The target is L-2-amino-thiazoline-4-carboxylic acid hydrolase from Eubacteriales, with this sequence: MYEKKSIEYQDAVKEVRKACRQFAMLYFHFAKVLVEELGEDKAKPLIQKAIFELAVDRSDQLREKAIKQGLPCTMETFMKISDLPLIGWVKELGRNHCPYAETWFQYFDEYPWFKEIAPLYCDVIDTTNAENFTQGLSHKITKNVLTGGESCEREYFASEQVSKGIYSYGEKIKKEG

The starting minibinder has this sequence: SPVMIRHIFRSENLTLEEARESAASIIRVVDEGGFEFEPRLRIIRNPDGTFTAILTIDILSLR

Co-folded model of the target and the binder:
Amino acid sequence: MYEKKSIEYQDAVKEVRKACRQFAMLYFHFAKVLVEELGEDKAKPLIQKAIFELAVDRSDQLREKAIKQGLPCTMETFMKISDLPLIGWVKELGRNHCPYAETWFQYFDEYPWFKEIAPLYCDVIDTTNAENFTQGLSHKITKNVLTGGESCEREYFASEQVSKGIYSYGEKIKKEG
Amino acid sequence: SPVMIRHIFRSENLTLEEARESAASIIRVVDEGGFEFEPRLRIIRNPDGTFTAILTIDILSLR
């Protein structure tokens, strides 16, 4: 049995941001090695595939959690049981509200190619998580601080056509991997 | 003031009741999650008599 502990809210925020920064640095350094060894054209689809597989793994686990709780795999459930540690996102930091963005911005001057690679994480992870978890819903990012936006913005659409496409894409990726 | 994350939920070809219920359901879940947020709902009557619901949720912080 674990002893119950408490932490001040601001200290918890700092710990979450610290962990997120290390994750974001790992993403950059994997991207850097792949780009240096293979070139951007070959590295980019490999990076996208890795993010896709991560999102499938995460959203599959969320689906199992929803089923155990007797909840339907809807957008409402997805938002309720989200695995995103939002305590680490801090509104007052503006474009740096996201600890991933804060970290990745620091690489942009020395590694300008990373400006194209950093937002791939957002594009693939968020869309795949939502679309693999839910049926009949599509997602896209409409504004991103990494590409010059004032904030991060995403849109969810109820669309049969896109939902069918998502399941086909996911099946192809799993079979090929 | 900056918004952390903005979620826009767009649903088309709805009855008016479906538009209201979908928006209310999402707002309820976000509120139960303990988020500080600002919801905005637009319901548009389409020429064919169906409705389009556009719910914007600006996540500001965890309460």

Every structure here, like every gain, loss or lack of change in binding, is estimated by computation rather than measured.

We begin with L60E. In the starting design, our parent sequence for now, L60 sits on the binder's third strand and rests against the target's K91. The substitution is predicted to be neutral, and we leave it behind. The glutamate finds no lasting partner, despite the lysine nearby. Elsewhere, binder M4 and H7 lose hydrogen bonds while N13 meets target E160. The leucine's contact seems to contribute little.

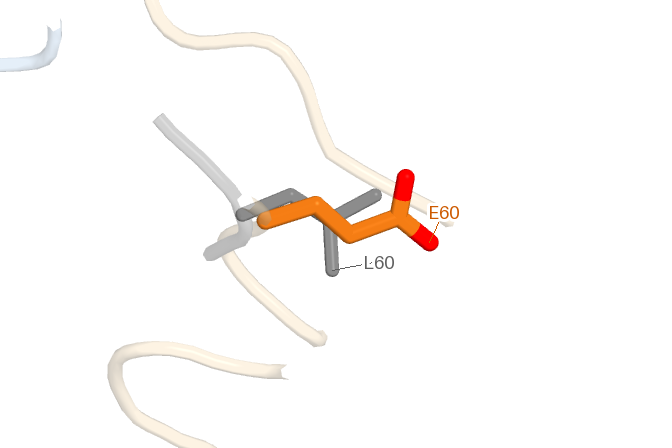
L60E, with the old binder laid onto the new pose, the old side chain gray and the new one orange; target residues, blue in close-ups, are too distant to be drawn here. Dashes in these pictures mark polar contacts in a single prediction; the text goes by what most predictions agree on, which may be fewer bonds.

Now consider F9R+V29L. F9, on the binder's first strand, lies against target M75, M79 and Y156, while V29, on the helix, touches target E76 and K80. Computed binding goes down, and the parent sequence stays. The variant cannot be placed reliably on the target. Putting a charge among two methionines and a tyrosine is plausibly costly, but we cannot separate that from the larger side chain at position 29.

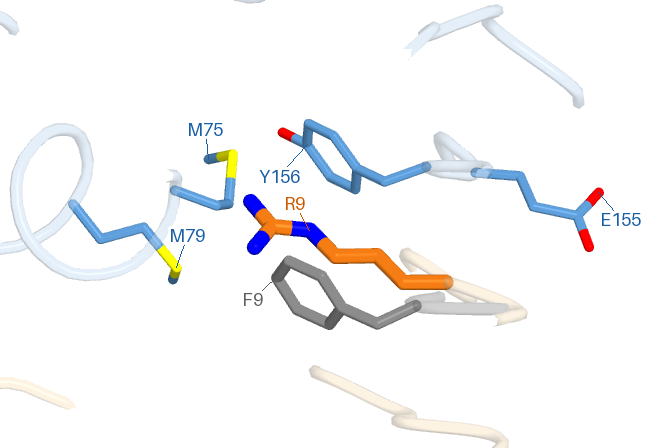
F9R, with the variant laid onto the earlier design's pose, beside target M75, M79, E155 and Y156.

In R6E+L60W, the leucine beside target K91 changes along with a first-strand arginine. R6 makes backbone hydrogen bonds to target C152 and R154, and a salt bridge to E153. The pair is predicted to be damaging and is dropped. No dependable binding arrangement emerges. Repulsion between the new glutamate and E153 is a reasonable suspect, although the bulky tryptophan could contribute.

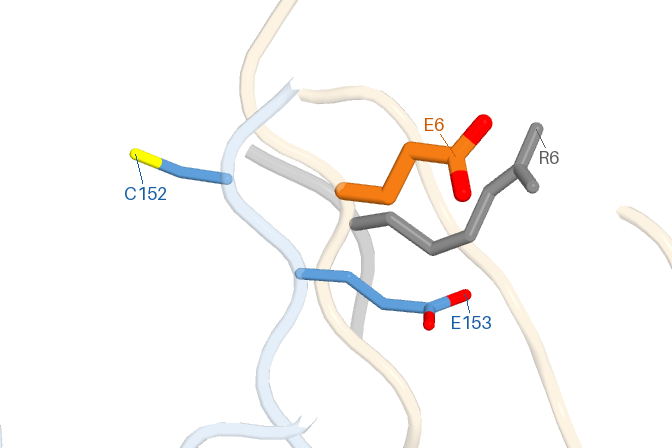
R6E beside target C152 and E153.

What about F9L, which trades the ring lying against target M75, M79 and Y156 for a smaller aliphatic group? It is predicted to be tolerated, with no gain to carry forward. Leucine still reaches M75 and Y156, though it loses M79. This suggests that a hydrophobic side chain of suitable size can serve here without being aromatic.

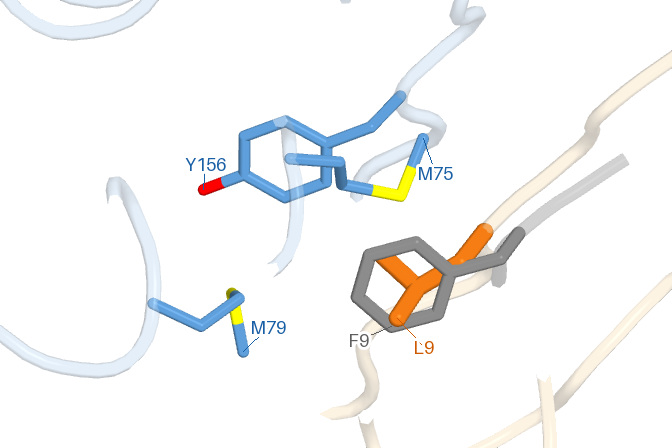
F9L among target M75, M79 and Y156.

S25E takes us to the binder's helix, where the serine touches target E76 and hydrogen bonds to it. Computed binding is about the same, so the serine stays. Glutamate remains against E76 without the hydrogen bond, and binder S22 supplies one instead, while I5, H7 and V29 each give up a contact. The replacement bond may help offset the cost of bringing two acids together.

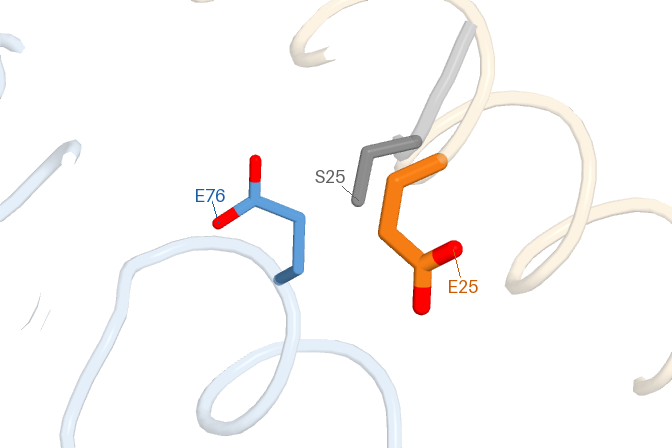
S25E next to target E76.

P2Q changes a loop proline near the binder's amino terminus that leans on target K91. The predicted effect is neutral, and the parent sequence is unchanged. Glutamine only grazes target K91 and G94, so neither the proline's rigidity nor its contact appears essential.

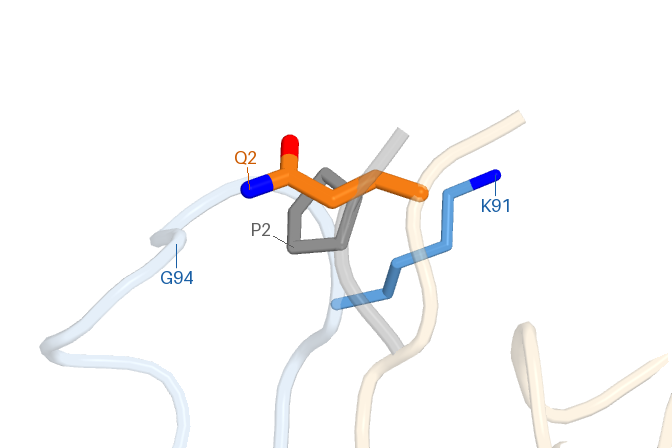
P2Q with target K91 and G94.

With L60M, the branched leucine against target K91 becomes a flexible but still hydrophobic residue. This is predicted to be tolerated and is not adopted. Methionine makes only glancing contact with K91, and the binder's neighboring S61 now touches that lysine. Since glutamate fares similarly, position 60 seems fairly indifferent to side-chain chemistry.

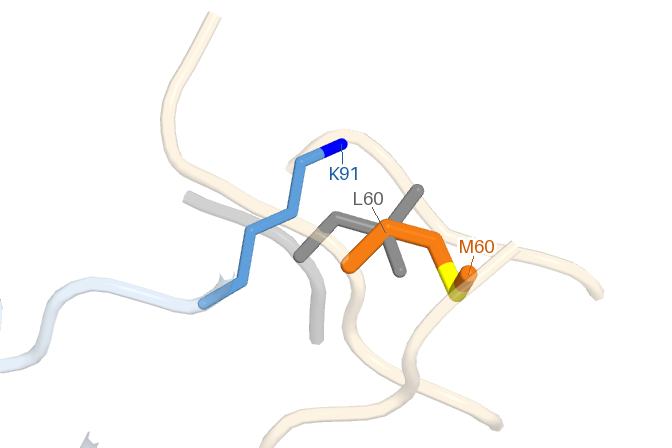
L60M beside target K91.

I8M falls in the middle of the binder's first strand. The backbone of I8 pairs with target R154 and Y156, and its side chain lies against E155. The substitution is computed to be unfavorable, so we keep isoleucine. There is no trustworthy model of the complex to inspect. Beta-branched residues favor extended strands, however, and methionine may be less able to hold this segment in shape for pairing.

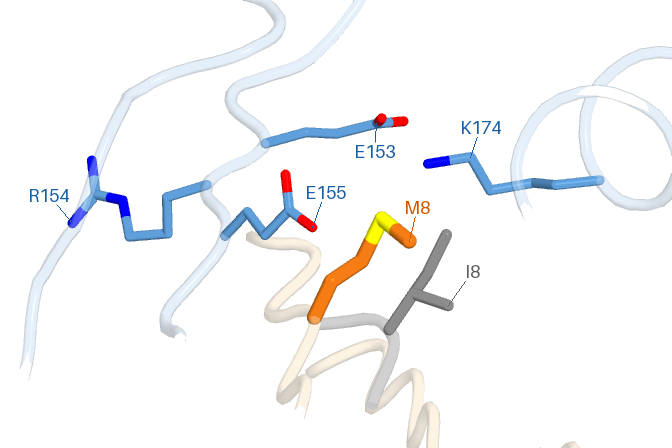
I8M with target E153, R154, E155 and K174.

F9W+V29L enlarges both the ring facing target M75, M79 and Y156 and the helix residue facing E76 and K80. This variant is predicted to be deleterious and is set aside. Its position on the target is uncertain. Crowding at either site could be responsible, and because V29L also accompanies F9R, we cannot assign either loss to position 9 alone.

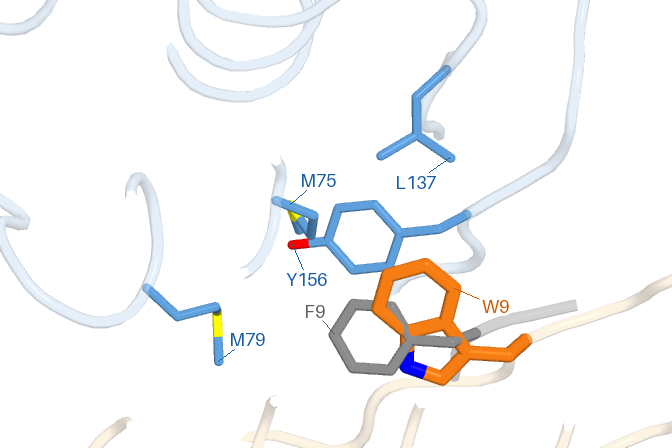
F9W among target M75, M79, L137 and Y156.

Here is R6E by itself, reversing the charge of the residue that forms a salt bridge with target E153. Computed binding goes down, and arginine stays. Again the binder has no well-defined placement, so this substitution is enough to do harm without L60W. The likely reason is that an acid facing E153 is repelled just where the two backbones need to meet.

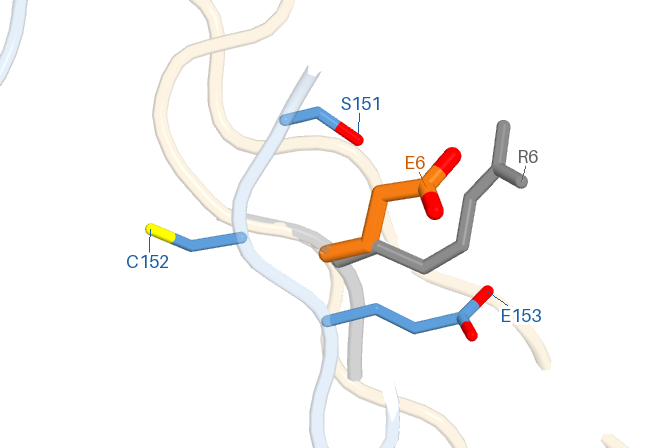
R6E with target S151, C152 and E153.

I26H puts a polar ring in place of a helix isoleucine that touches target E76. The change is predicted to be damaging, and we discard it. The modelled complex is too uncertain to supply new contacts. Histidine may fit poorly where a hydrophobic side chain sat, either at the interface or within the binder's own fold.

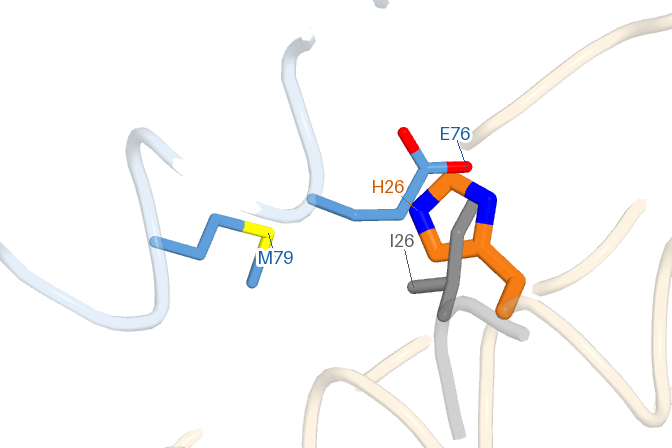
I26H near target E76 and M79.

I5D+R10K alters two sites on the first strand. I5 rests on target R154, while R10 pairs its backbone with target Y156 and A158 and lies against F157. Computed binding goes up, and this variant becomes the parent sequence.

K10 preserves the arginine's contacts, D5 now touches target C152, and binder S61 meets target K91. Meanwhile, binder M4 loses its contact with W89 and its hydrogen bond to H97, and R6 loses its salt bridge. These contacts do not readily explain the gain. An aspartate near the target's positive R154 may help, but neither substitution can be credited alone.

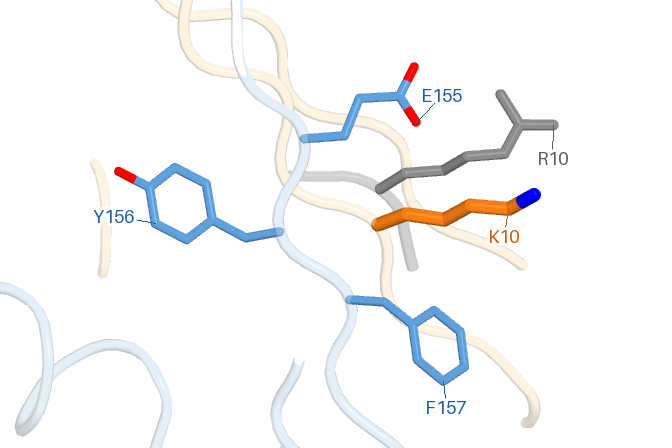
R10K alongside target E155, Y156 and F157.

On this new background, S61G removes the third-strand side chain that touches target K91. Computed binding hardly moves, and serine is retained. Glycine only brushes the lysine, but binder E36 forms a salt bridge with it, and M4 recovers its lost interactions with target W89 and H97. These changes may roughly cancel.

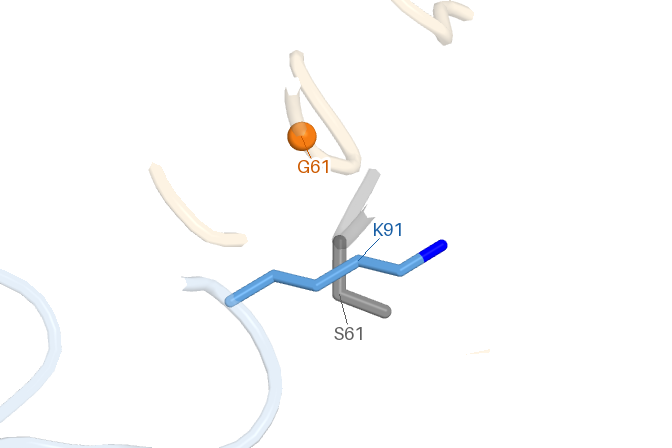
S61G, with the old binder laid onto the new pose, beside target K91.

E12D shortens an acidic residue in the loop after the first strand, where it contacts target F157. It is predicted to be neutral and is not carried forward. Aspartate keeps both the charge and the contact, and binder L62 comes against target I87. The extra length of glutamate apparently matters little.

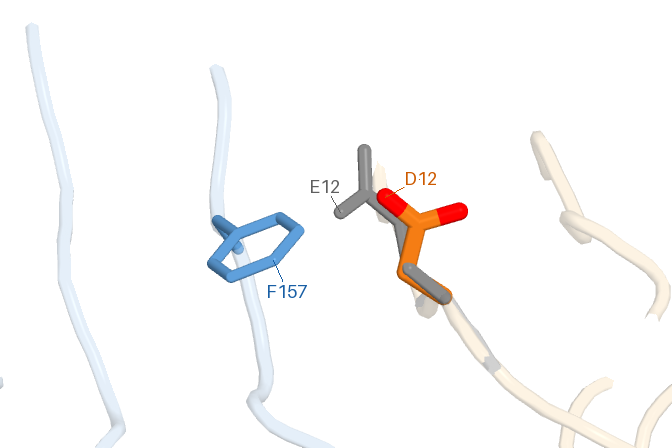
E12D next to target F157.

V29G removes a side chain from the helix, one that in the current parent sequence touches target E76, M79 and K80. The substitution is predicted to be strongly advantageous, and it joins I5D+R10K in the parent sequence.

Glycine itself makes scant contact with those residues, but binder V30 now rests on M79, and E32 lies against K80 and forms a salt bridge with it. Glycine usually destabilizes a helix, so something probably outweighs that cost. A plausible reading is that valine acts as a spacer, and that removing it lets its neighbors settle onto the target.

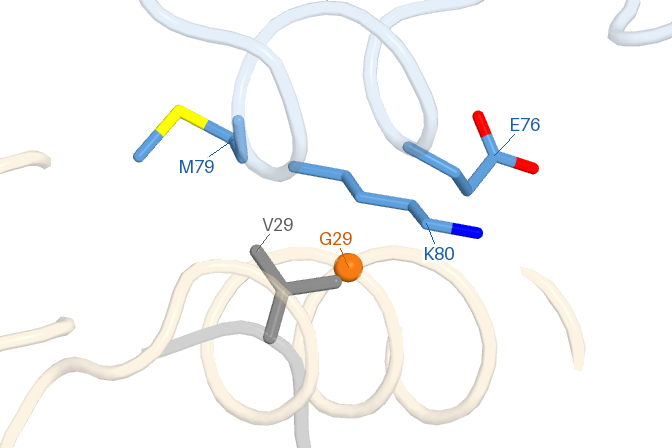
V29G facing target E76, M79 and K80.

S22F places a large aromatic group earlier in the helix, where serine has no consistent contact with the target. It is computed to be favorable, and we add it to the parent sequence.

The ring reaches target M75, A158 and S163. Nearby, binder S11 gains hydrogen bonds to S163 and the backbone of A158, and farther along the helix R28 meets target E76, although F9 lets go of M75. The phenylalanine probably fills unused space, burying hydrophobic surface and steadying the end of the paired strand.

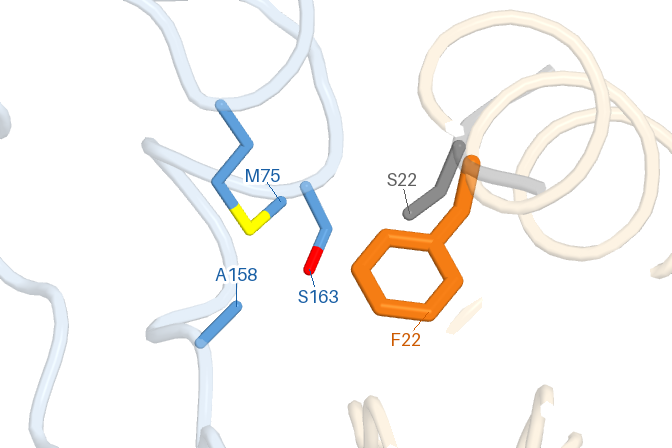
S22F among target M75, A158 and S163.

V30W also introduces a large aromatic group on the helix, replacing the valine against target M79. This one is predicted to be deleterious, so valine stays. Tryptophan still touches M79, and binder M4 gains a contact with target H97, which leaves the decline unexplained by the contacts. The larger ring finds no additional partner and may simply be awkward in a space that valine already fills.

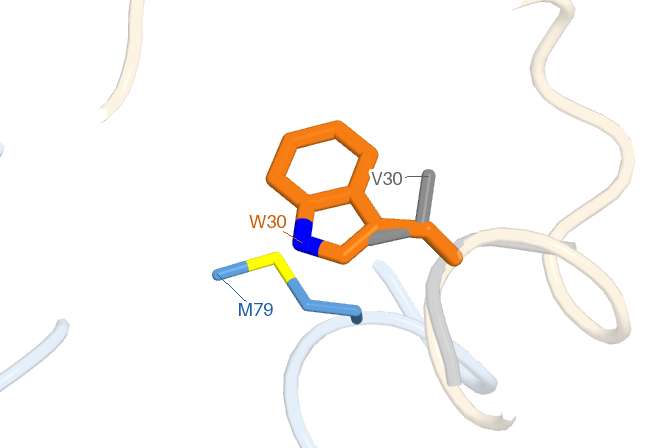
V30W against target M79.

The best design overall carries I5D+R10K+S22F+V29G, has a confidently modelled interface, and is predicted to bind far better than the start: SPVMDRHIFKSENLTLEEAREFAASIIRGVDEGGFEFEPRLRIIRNPDGTFTAILTIDILSLR

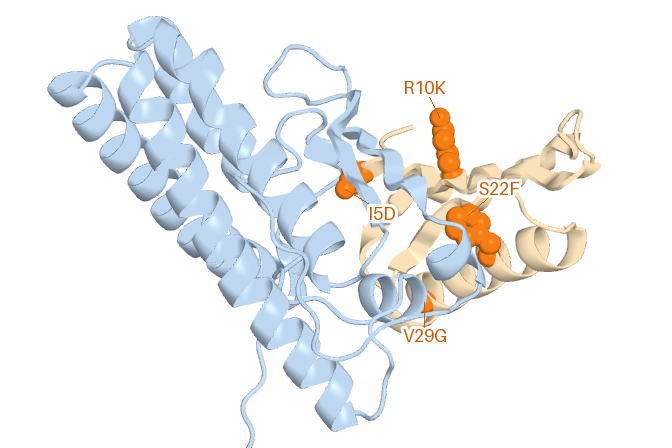
The whole final complex, with the target pale blue, the binder pale orange and the side chains that differ from the start as orange spheres.

So what does this target want from a binder? The predictions favor a strand whose backbone, at positions 6, 8 and 10, pairs with the target between C152 and A158, extended by hydrogen bonds from S11. Along it, they prefer arginine to an acid at 6 and beta-branched isoleucine to methionine at 8, and they accept either phenylalanine or leucine at 9. They also favor D5 and K10 together, which in the final model form salt bridges with target R154 and E155, respectively.

On the binder's helix, the predictions favor an aromatic ring at 22, hydrophobic isoleucine at 26, glycine at 29 and compact valine at 30. These face the target's surface around M75 and M79, while binder R28 and E32 pair with the opposite charges of target E76 and K80. Binder positions 2, 12, 25, 60 and 61 tolerate the single substitutions tried. The things to avoid, by these predictions, are a negative charge facing target E153, methionine at 8, histidine at 26, and added bulk at 29 or 30, where the helix seems to need a close approach.